The binder covers a mostly helical surface of a Mor transcription activator domain-containing protein from Bacteroidales, where hydrophobic side chains lie among charged ones.

Target: MTIYEILSFNKELLQRLFNAGIRTSDCLYVDLFDDYTRMRAAGEKTTYIVAVLSDKYALSERKVYGIIRYLSSDCIGRAVQGQA

Starting binder, a 94-residue minibinder: MNAREREMLIFKVRTKVEQVKFVLRLIKMYQSPKPKSKRAEIIIRRLFKIARQVIEEAKDLIREAYGHSKKARRAAREAEKELEEEMKEFERLQ

Predicted starting complex, target first:
């Protein structure tokens, strides 16, 4: 079984997901957010978590903070919008 | 069926169940914020449709693997147990 055959089998699902409106960043975000959630539950400080995730995912710390803020604030952001 | 075909079937069975798990993780991620945006509701609906499709594909592959060698049947049995748990989770999310 070749690497090409492995990628081809998984590409079919990815195509359906992209057609449904899933972005490539969403796929990256799901793993990053799972790691973030797990490390928070373990009591790790946010600055440490961001450094670890920045290294693991090859993203700047600013980008990691932005991803976490975006995903954590959706509920809060909707509440703020409803206050107008 | 030869050893390569058996290995490919076992790979497909295991991978398809992992694909079910991944789609359900995406559904949970999009459902997390409340209240949800209109775009998120549309994507969630589409993800439920995809999840149903991938679950059926997993069932078909598991059924196919049951018709083959001892190794393929073992992989099918393990995948079937995992899929049953994912199907329970799928119903809970709806």
């Amino acid at each position: 079984m070749t690497i090409y055959e492995i990628l081809s089998f998984n590409k079919e699902l990815l195509q359906r997901l992209f057609n449904a409106g899933i972005r490539t960043s969403d796929c990256l975000y799901v793993d990053l957010f799972d790691d973030y959630t797990r490390m928070r539950a373990a009591g790790e400080k946010t600055t440490y978590i961001v450094a670890v995730l920045s290294d693991k995912y090859a993203l700047s710390e600013r980008k990691v903070y932005g991803i976490i803020r975006y995903l954590s604030s959706d509920c809060i952001g909707r509440a703020v919008q409803g206050q107008a | 069926m030869n050893a390569r075909e058996r290995e490919m079937l076992i790979f497909k069975v295991r991978t398809k169940v992992e694909q079910v798990k991944f789609v359900l993780r995406l559904i949970k991620m999009y459902q997390s914020p409340k209240p949800k945006s209109k775009r998120a509701e549309i994507i969630i609906r589409r993800l439920f449709k995809i999840a149903r499709q991938v679950i059926e594909e997993a069932k078909d592959l598991i059924r196919e693997a049951y018709g083959h060698s001892k190794k393929a049947r073992r992989a099918a049995r393990e995948a079937e147990k995992e899929l049953e748990e994912e199907m329970k989770e799928f119903e809970r999310l709806q």

All structures and binding effects here are computed, not measured. Each mutant alters the binder and is compared with the working design, the best so far.

## Mutant 1: position 25

Alanine goes in place of Arg25, which lies against the target's Val30 and forms salt bridges with its Asp31 and Asp34. Here the mutation lowers predicted binding. No reliable pose emerges, probably because alanine has neither the reach nor the charge for those aspartates.

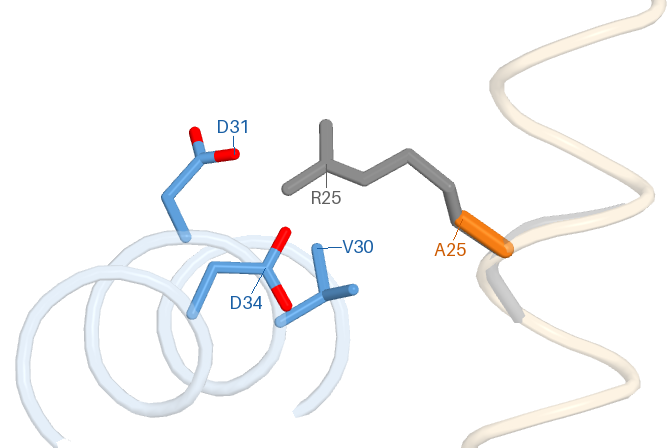
Alanine in place of Arg25, overlaid on the earlier pose near target Val30, Asp31 and Asp34, with the old side chain gray, the new orange and the target blue. Here and below, any dashes link polar atoms that lie close in one sampled model; the description keeps to bonds found in a majority of the models.

## Mutant 2: positions 11, 35, 39

Methionine goes in place of Phe11, and lysines in place of Pro35 and Arg39. Phe11 touches target Met1, Ile6 and Phe9, Pro35 has no lasting contact, and Arg39 hydrogen-bonds to the target's Gly21 backbone. The computed binding call is essentially no change. Met11 keeps only target Met1, Lys35 grazes target Asp74, and Lys39 disengages, so the lost contacts seem dispensable or compensated.

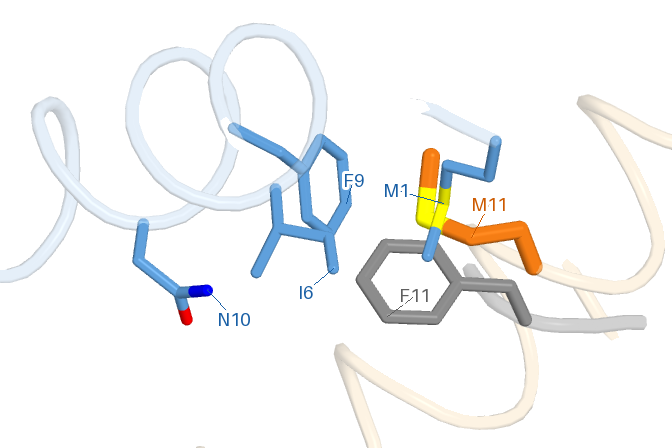
Methionine in place of Phe11, near target Met1, Ile6 and Phe9.

## Mutant 3: positions 16, 39, 43

Leucines go in place of Lys16, which rests on target Phe9, Arg39, bonded to target Gly21, and Ile43, which brushes target residues 20 to 22. So edited, the binder is expected to bind less strongly. The leucines meet target Phe9, Cys75, and Gly21 and Ile22, respectively. That packing may not repay the loss of hydrogen bonds, including binder Gln53's to target Arg16.

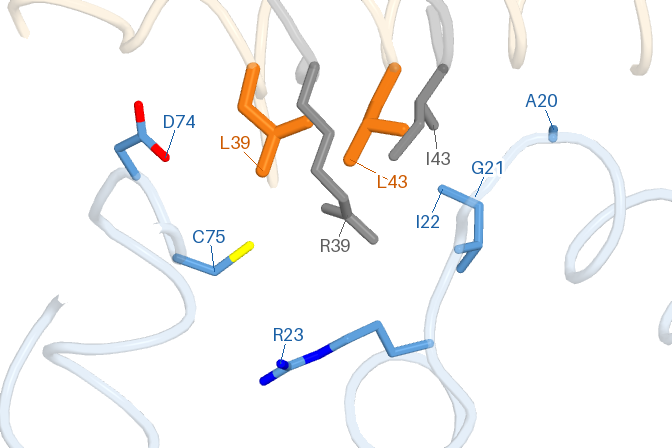
Leucines in place of Ile43 and Arg39, near target Gly21, Ile22 and Cys75.

## Mutant 4: positions 8, 25, 35, 36

Tyrosines go in place of Met8 and Pro35, asparagine in place of Arg25, and glutamate in place of Lys36. Met8 touches target Met1 and Glu5, Arg25 holds the aspartates, and the loop residues make no steady contact. The predicted outcome is a large loss, with placement uncertain. Removing Arg25 is one suspect, though nothing is isolated.

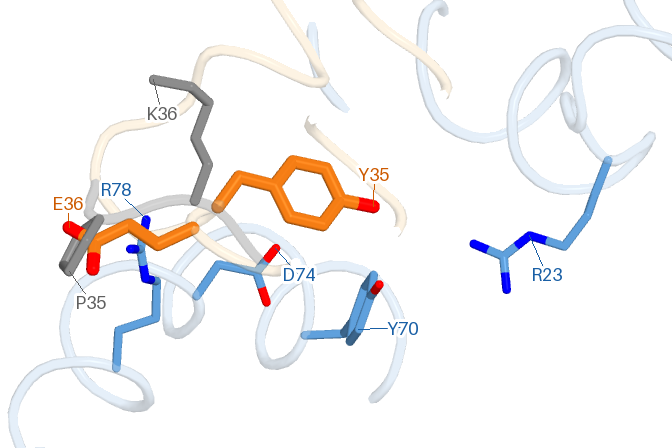
Tyrosine in place of Pro35 and glutamate in place of Lys36, overlaid on the earlier pose near target Arg23, Asp74 and Arg78.

## Mutant 5: position 19

Leucine goes in place of Gln19, which hydrogen-bonds to target Asn10 and leans on target Leu13. The modelled verdict is sharply reduced binding, without a dependable pose. Leucine cannot hydrogen-bond through its side chain, and may leave that asparagine covered but unpaired.

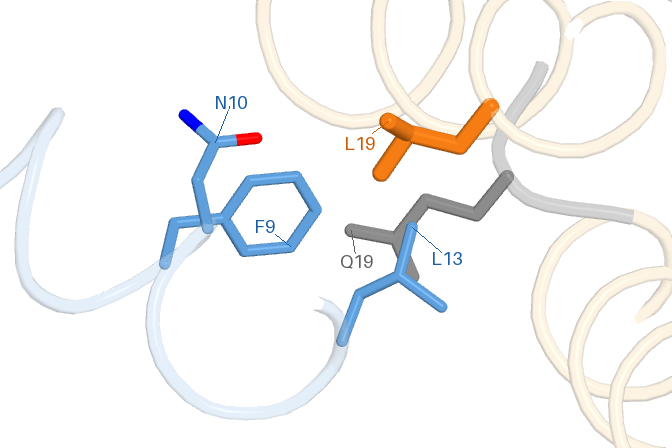
Leucine in place of Gln19, near target Phe9, Asn10 and Leu13.

## Mutant 6: position 35

Valine goes in place of Pro35, a loop residue with no settled target contact. With valine, the binder is predicted to bind more loosely. Its position becomes uncertain, and the contacts do not explain why.

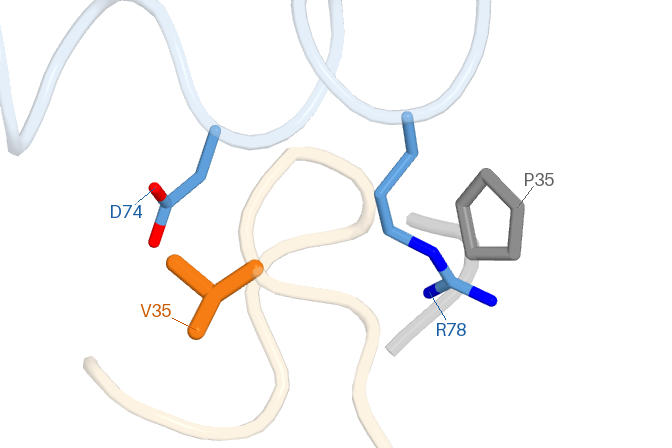
Valine in place of Pro35, overlaid on the earlier pose near target Asp74 and Arg78.

## Mutant 7: positions 16, 29, 34

Arginine goes in place of Lys16, leucine in place of Met29, and alanine in place of Lys34. Lys16 sits on target Phe9 near target Arg16, Met29 covers target Asp26 and Val30, and Lys34 is free. Here the mutations greatly lower computed binding, leaving no trustworthy pose. Branched leucine may fit less well than flexible methionine, but blame cannot be assigned.

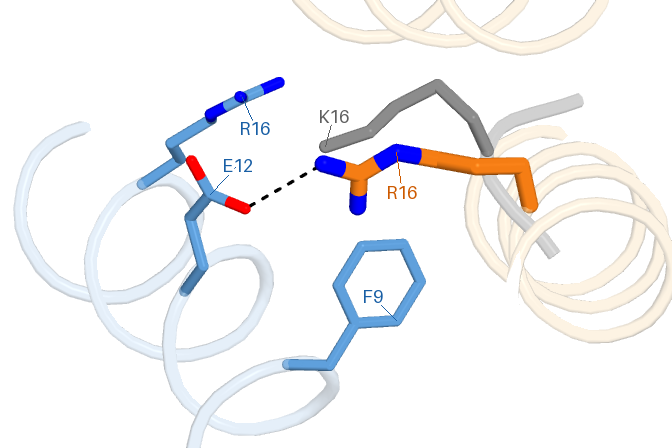
Arginine in place of Lys16, near target Phe9, Glu12 and Arg16.

## Mutant 8: position 32

Tyrosine goes in place of Ser32, which has no steady hold on the target. The predicted binding call is a gain, making this the working design. Tyr32 reaches target Phe33, Thr37 and Ser72, while binder Ile43 settles against target Gly21. The ring probably covers surface that serine cannot reach.

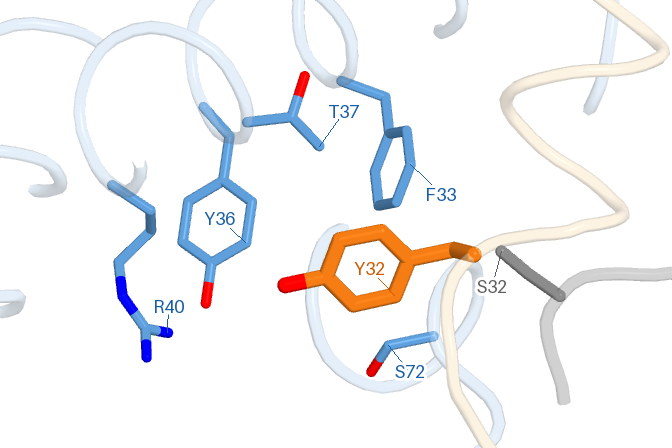
Tyrosine in place of Ser32, near target Phe33, Thr37 and Ser72.

## Mutant 9: position 50

Threonine goes in place of Ile50, which lies against target Arg16 and Leu17. This version is expected to bind less strongly. Thr50 only skims target Leu13 and Leu17, while binder Tyr32 loses target Ser72 and binder Gln53 loses its hydrogen bond. The smaller, polar side chain probably loosens packing in this setting.

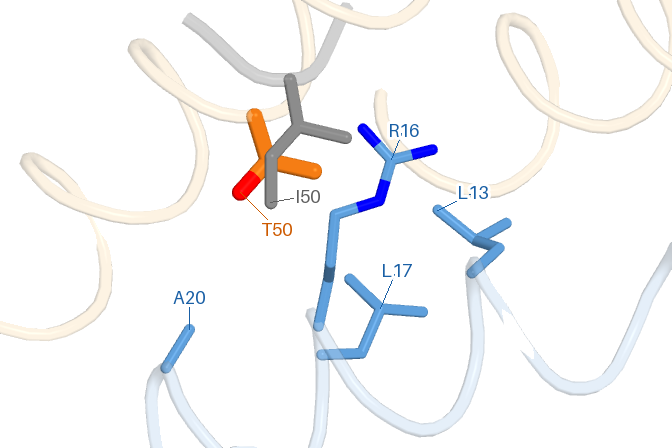
Threonine in place of Ile50, near target Leu13, Arg16 and Leu17.

## Mutant 10: position 25

Histidine goes in place of Arg25, the partner of target Val30, Asp31 and Asp34. The computed outcome is a severe loss, with no clear docking position. Histidine is shorter and mostly uncharged, so, like alanine and asparagine, it presumably cannot sustain the salt bridges.

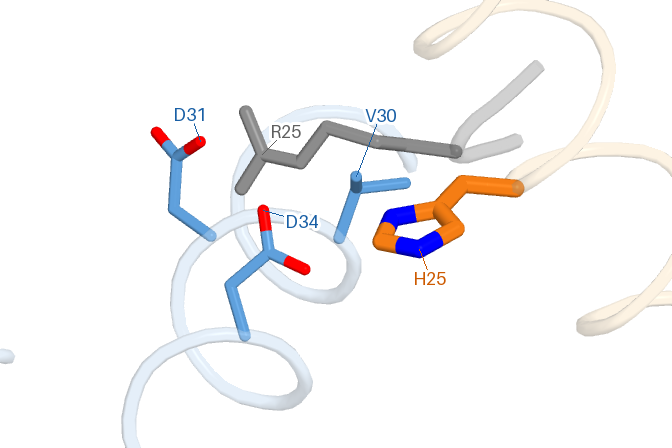
Histidine in place of Arg25, near target Val30, Asp31 and Asp34.

## Mutant 11: positions 47, 53, 54

Lysine goes in place of Leu47, alanine in place of Gln53, and arginine in place of Val54. Leu47 contacts target Ile22, Gln53 hydrogen-bonds to target Arg16, and Val54 grazes that arginine and target Leu13. The predicted verdict is much reduced binding, and the pose is unresolved. Positive charges beside hydrophobic Ile22 and positive Arg16 could both contribute.

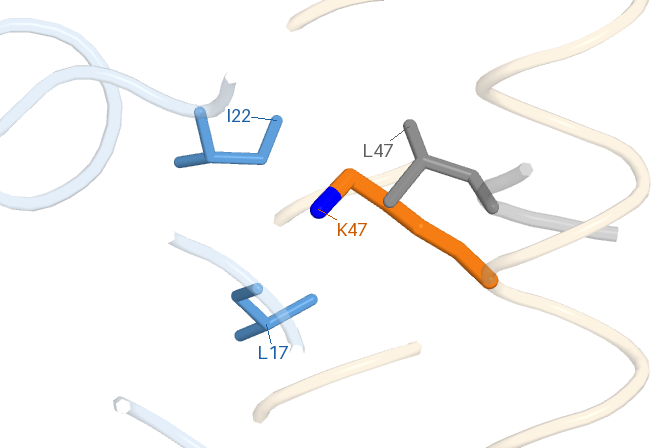
Lysine in place of Leu47, overlaid on the earlier pose near target Leu17 and Ile22.

## Mutant 12: positions 26, 39, 53

Phenylalanines go in place of Leu26 and Gln53, and glutamate in place of Arg39. Leu26 touches target Leu17, Ile22 and Asp26, while Gln53 and Arg39 hydrogen-bond to target Arg16 and Gly21. Thus altered, the binder is modelled to bind about as before. Phe26 adds target Cys27 and Val30, but binder Phe22 loses Cys27. Phe53 rests on target Arg16, and Glu39 disengages. Gains and losses may cancel.

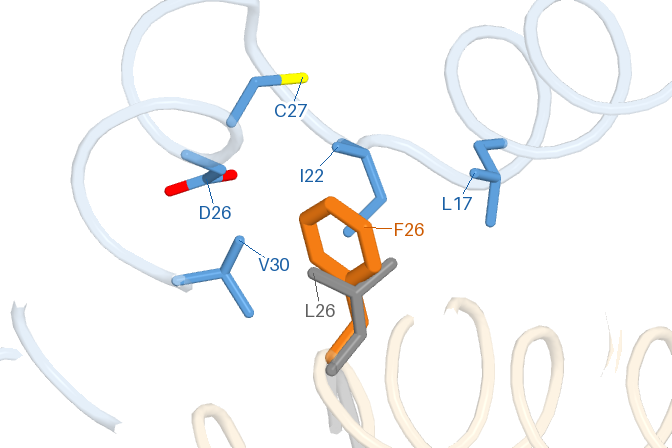
Phenylalanine in place of Leu26, near target Leu17, Ile22, Cys27 and Val30.

## Mutant 13: positions 29, 37, 46, 87

Serine goes in place of Met29, glycine in place of Ser37, lysine in place of Arg46, and glutamate in place of Met87. Met29 spans target Asp26, Val30, Phe33 and Leu71, Arg46 hydrogen-bonds to the target's Ala20 backbone, and the others lack steady contacts. Here predicted binding falls steeply, and no convincing pose remains. Losing methionine's broad packing is one plausible cause.

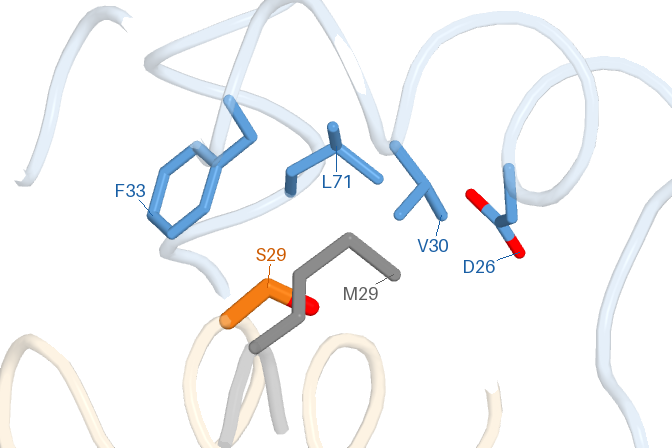
Serine in place of Met29, near target Asp26, Val30, Phe33 and Leu71.

## Mutant 14: positions 12, 53, 66

Leucine goes in place of Lys12, glutamate in place of Gln53, and arginine in place of Tyr66. Lys12 lies on target Phe9, Gln53 hydrogen-bonds to target Arg16, and Tyr66 is outside the interface. The computed binding call is a gain, and all three enter the working design. Leu12 keeps the same partner and Arg66 finds none. Glu53 forms a salt bridge with target Arg16, a likely but unisolated contributor.

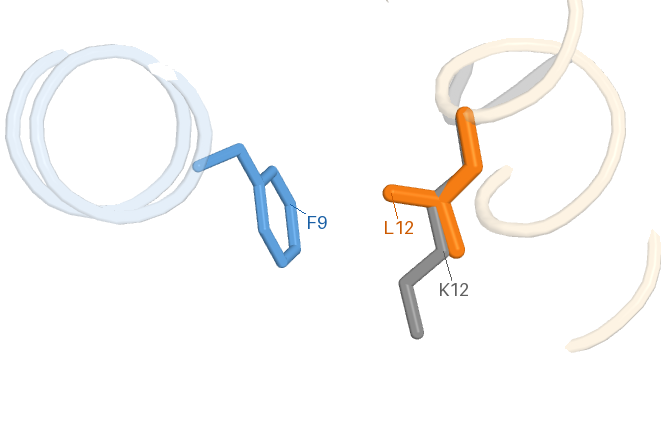
Leucine in place of Lys12, near target Phe9.

## Mutant 15: positions 12, 22, 35, 50

Lysine goes in place of Leu12, tyrosine in place of Phe22, arginine in place of Pro35, and threonine in place of Ile50. On the target, Leu12 touches Phe9, Phe22 touches Leu17, Cys27 and Val30, Ile50 touches Arg16 and Leu17, and Pro35 has no steady partner. This combination is expected to bind more strongly, and becomes the working design.

Tyr22 keeps its packing and adds a hydrogen bond to the target's Cys27 backbone. Lys12 still meets target Phe9, Arg35 brushes target Asp74, and binder Arg25 regains target Val30 and Asp34. Thr50 again makes only light contact and was unfavorable alone, so the other changes may outweigh it.

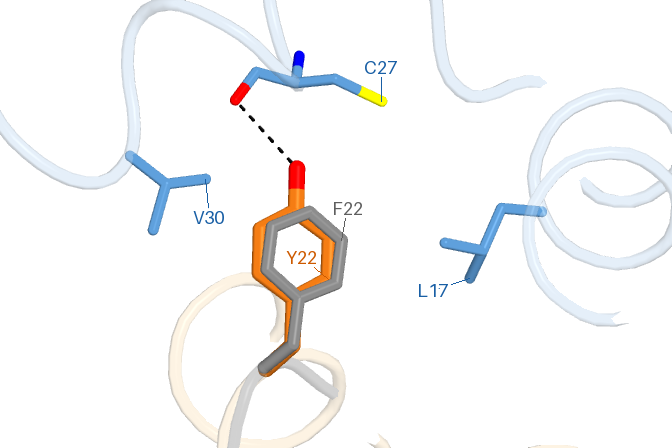
Tyrosine in place of Phe22, near target Leu17, Cys27 and Val30.

## Mutant 16: position 75

Valine goes in place of Ala75, in the third helix, away from the target. The predicted outcome is no appreciable change, so alanine stays. Binder Tyr32 picks up target Tyr36, but Val75 remains out of contact, which probably explains the indifference.

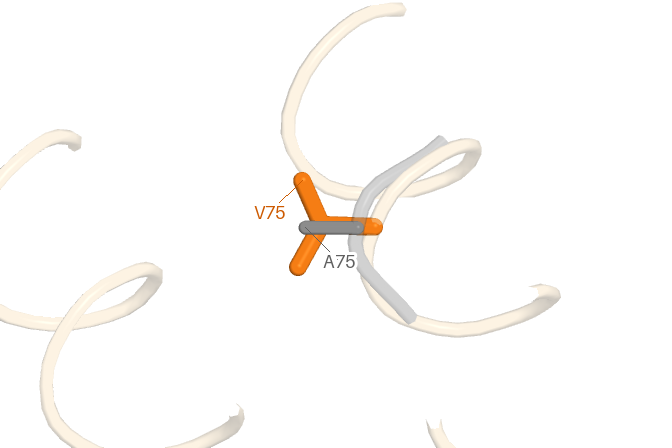
Valine in place of Ala75, with no target residue close enough to draw.

## What the target wants

The overall best is mutant 15, predicted to bind far better than the start, with a confidently modelled interface. It carries Tyr22, Tyr32, Arg35, Thr50, Glu53 and Arg66.

Final binder: MNAREREMLIFKVRTKVEQVKYVLRLIKMYQYPKRKSKRAEIIIRRLFKTAREVIEEAKDLIREARGHSKKARRAAREAEKELEEEMKEFERLQ

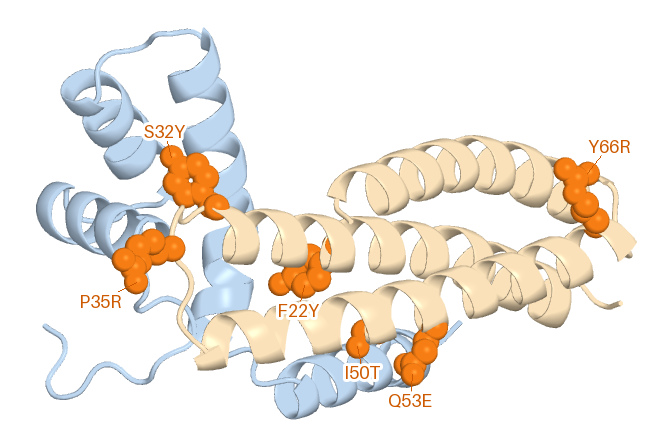
The final complex, with the target pale blue, the binder pale orange and side chains that differ from the start as orange spheres.

Single mutations show most clearly what the predictions favor: a long positive side chain at binder position 25 for target Asp31 and Asp34, a hydrogen-bonding one at 19 for target Asn10, and an aromatic one at 32 for target Phe33. Combined mutations suggest, less firmly, tyrosine at 22 for the target's Cys27 backbone, glutamate at 53 for target Arg16, methionine at 29, and hydrophobic residues at 26 and 47 over target Leu17 and Ile22.

The predictions argue against shortening Arg25, making position 19 nonpolar, or introducing valine at 35 or threonine at 50 alone. More tentatively, they discourage new positive charge near target Ile22 and Arg16.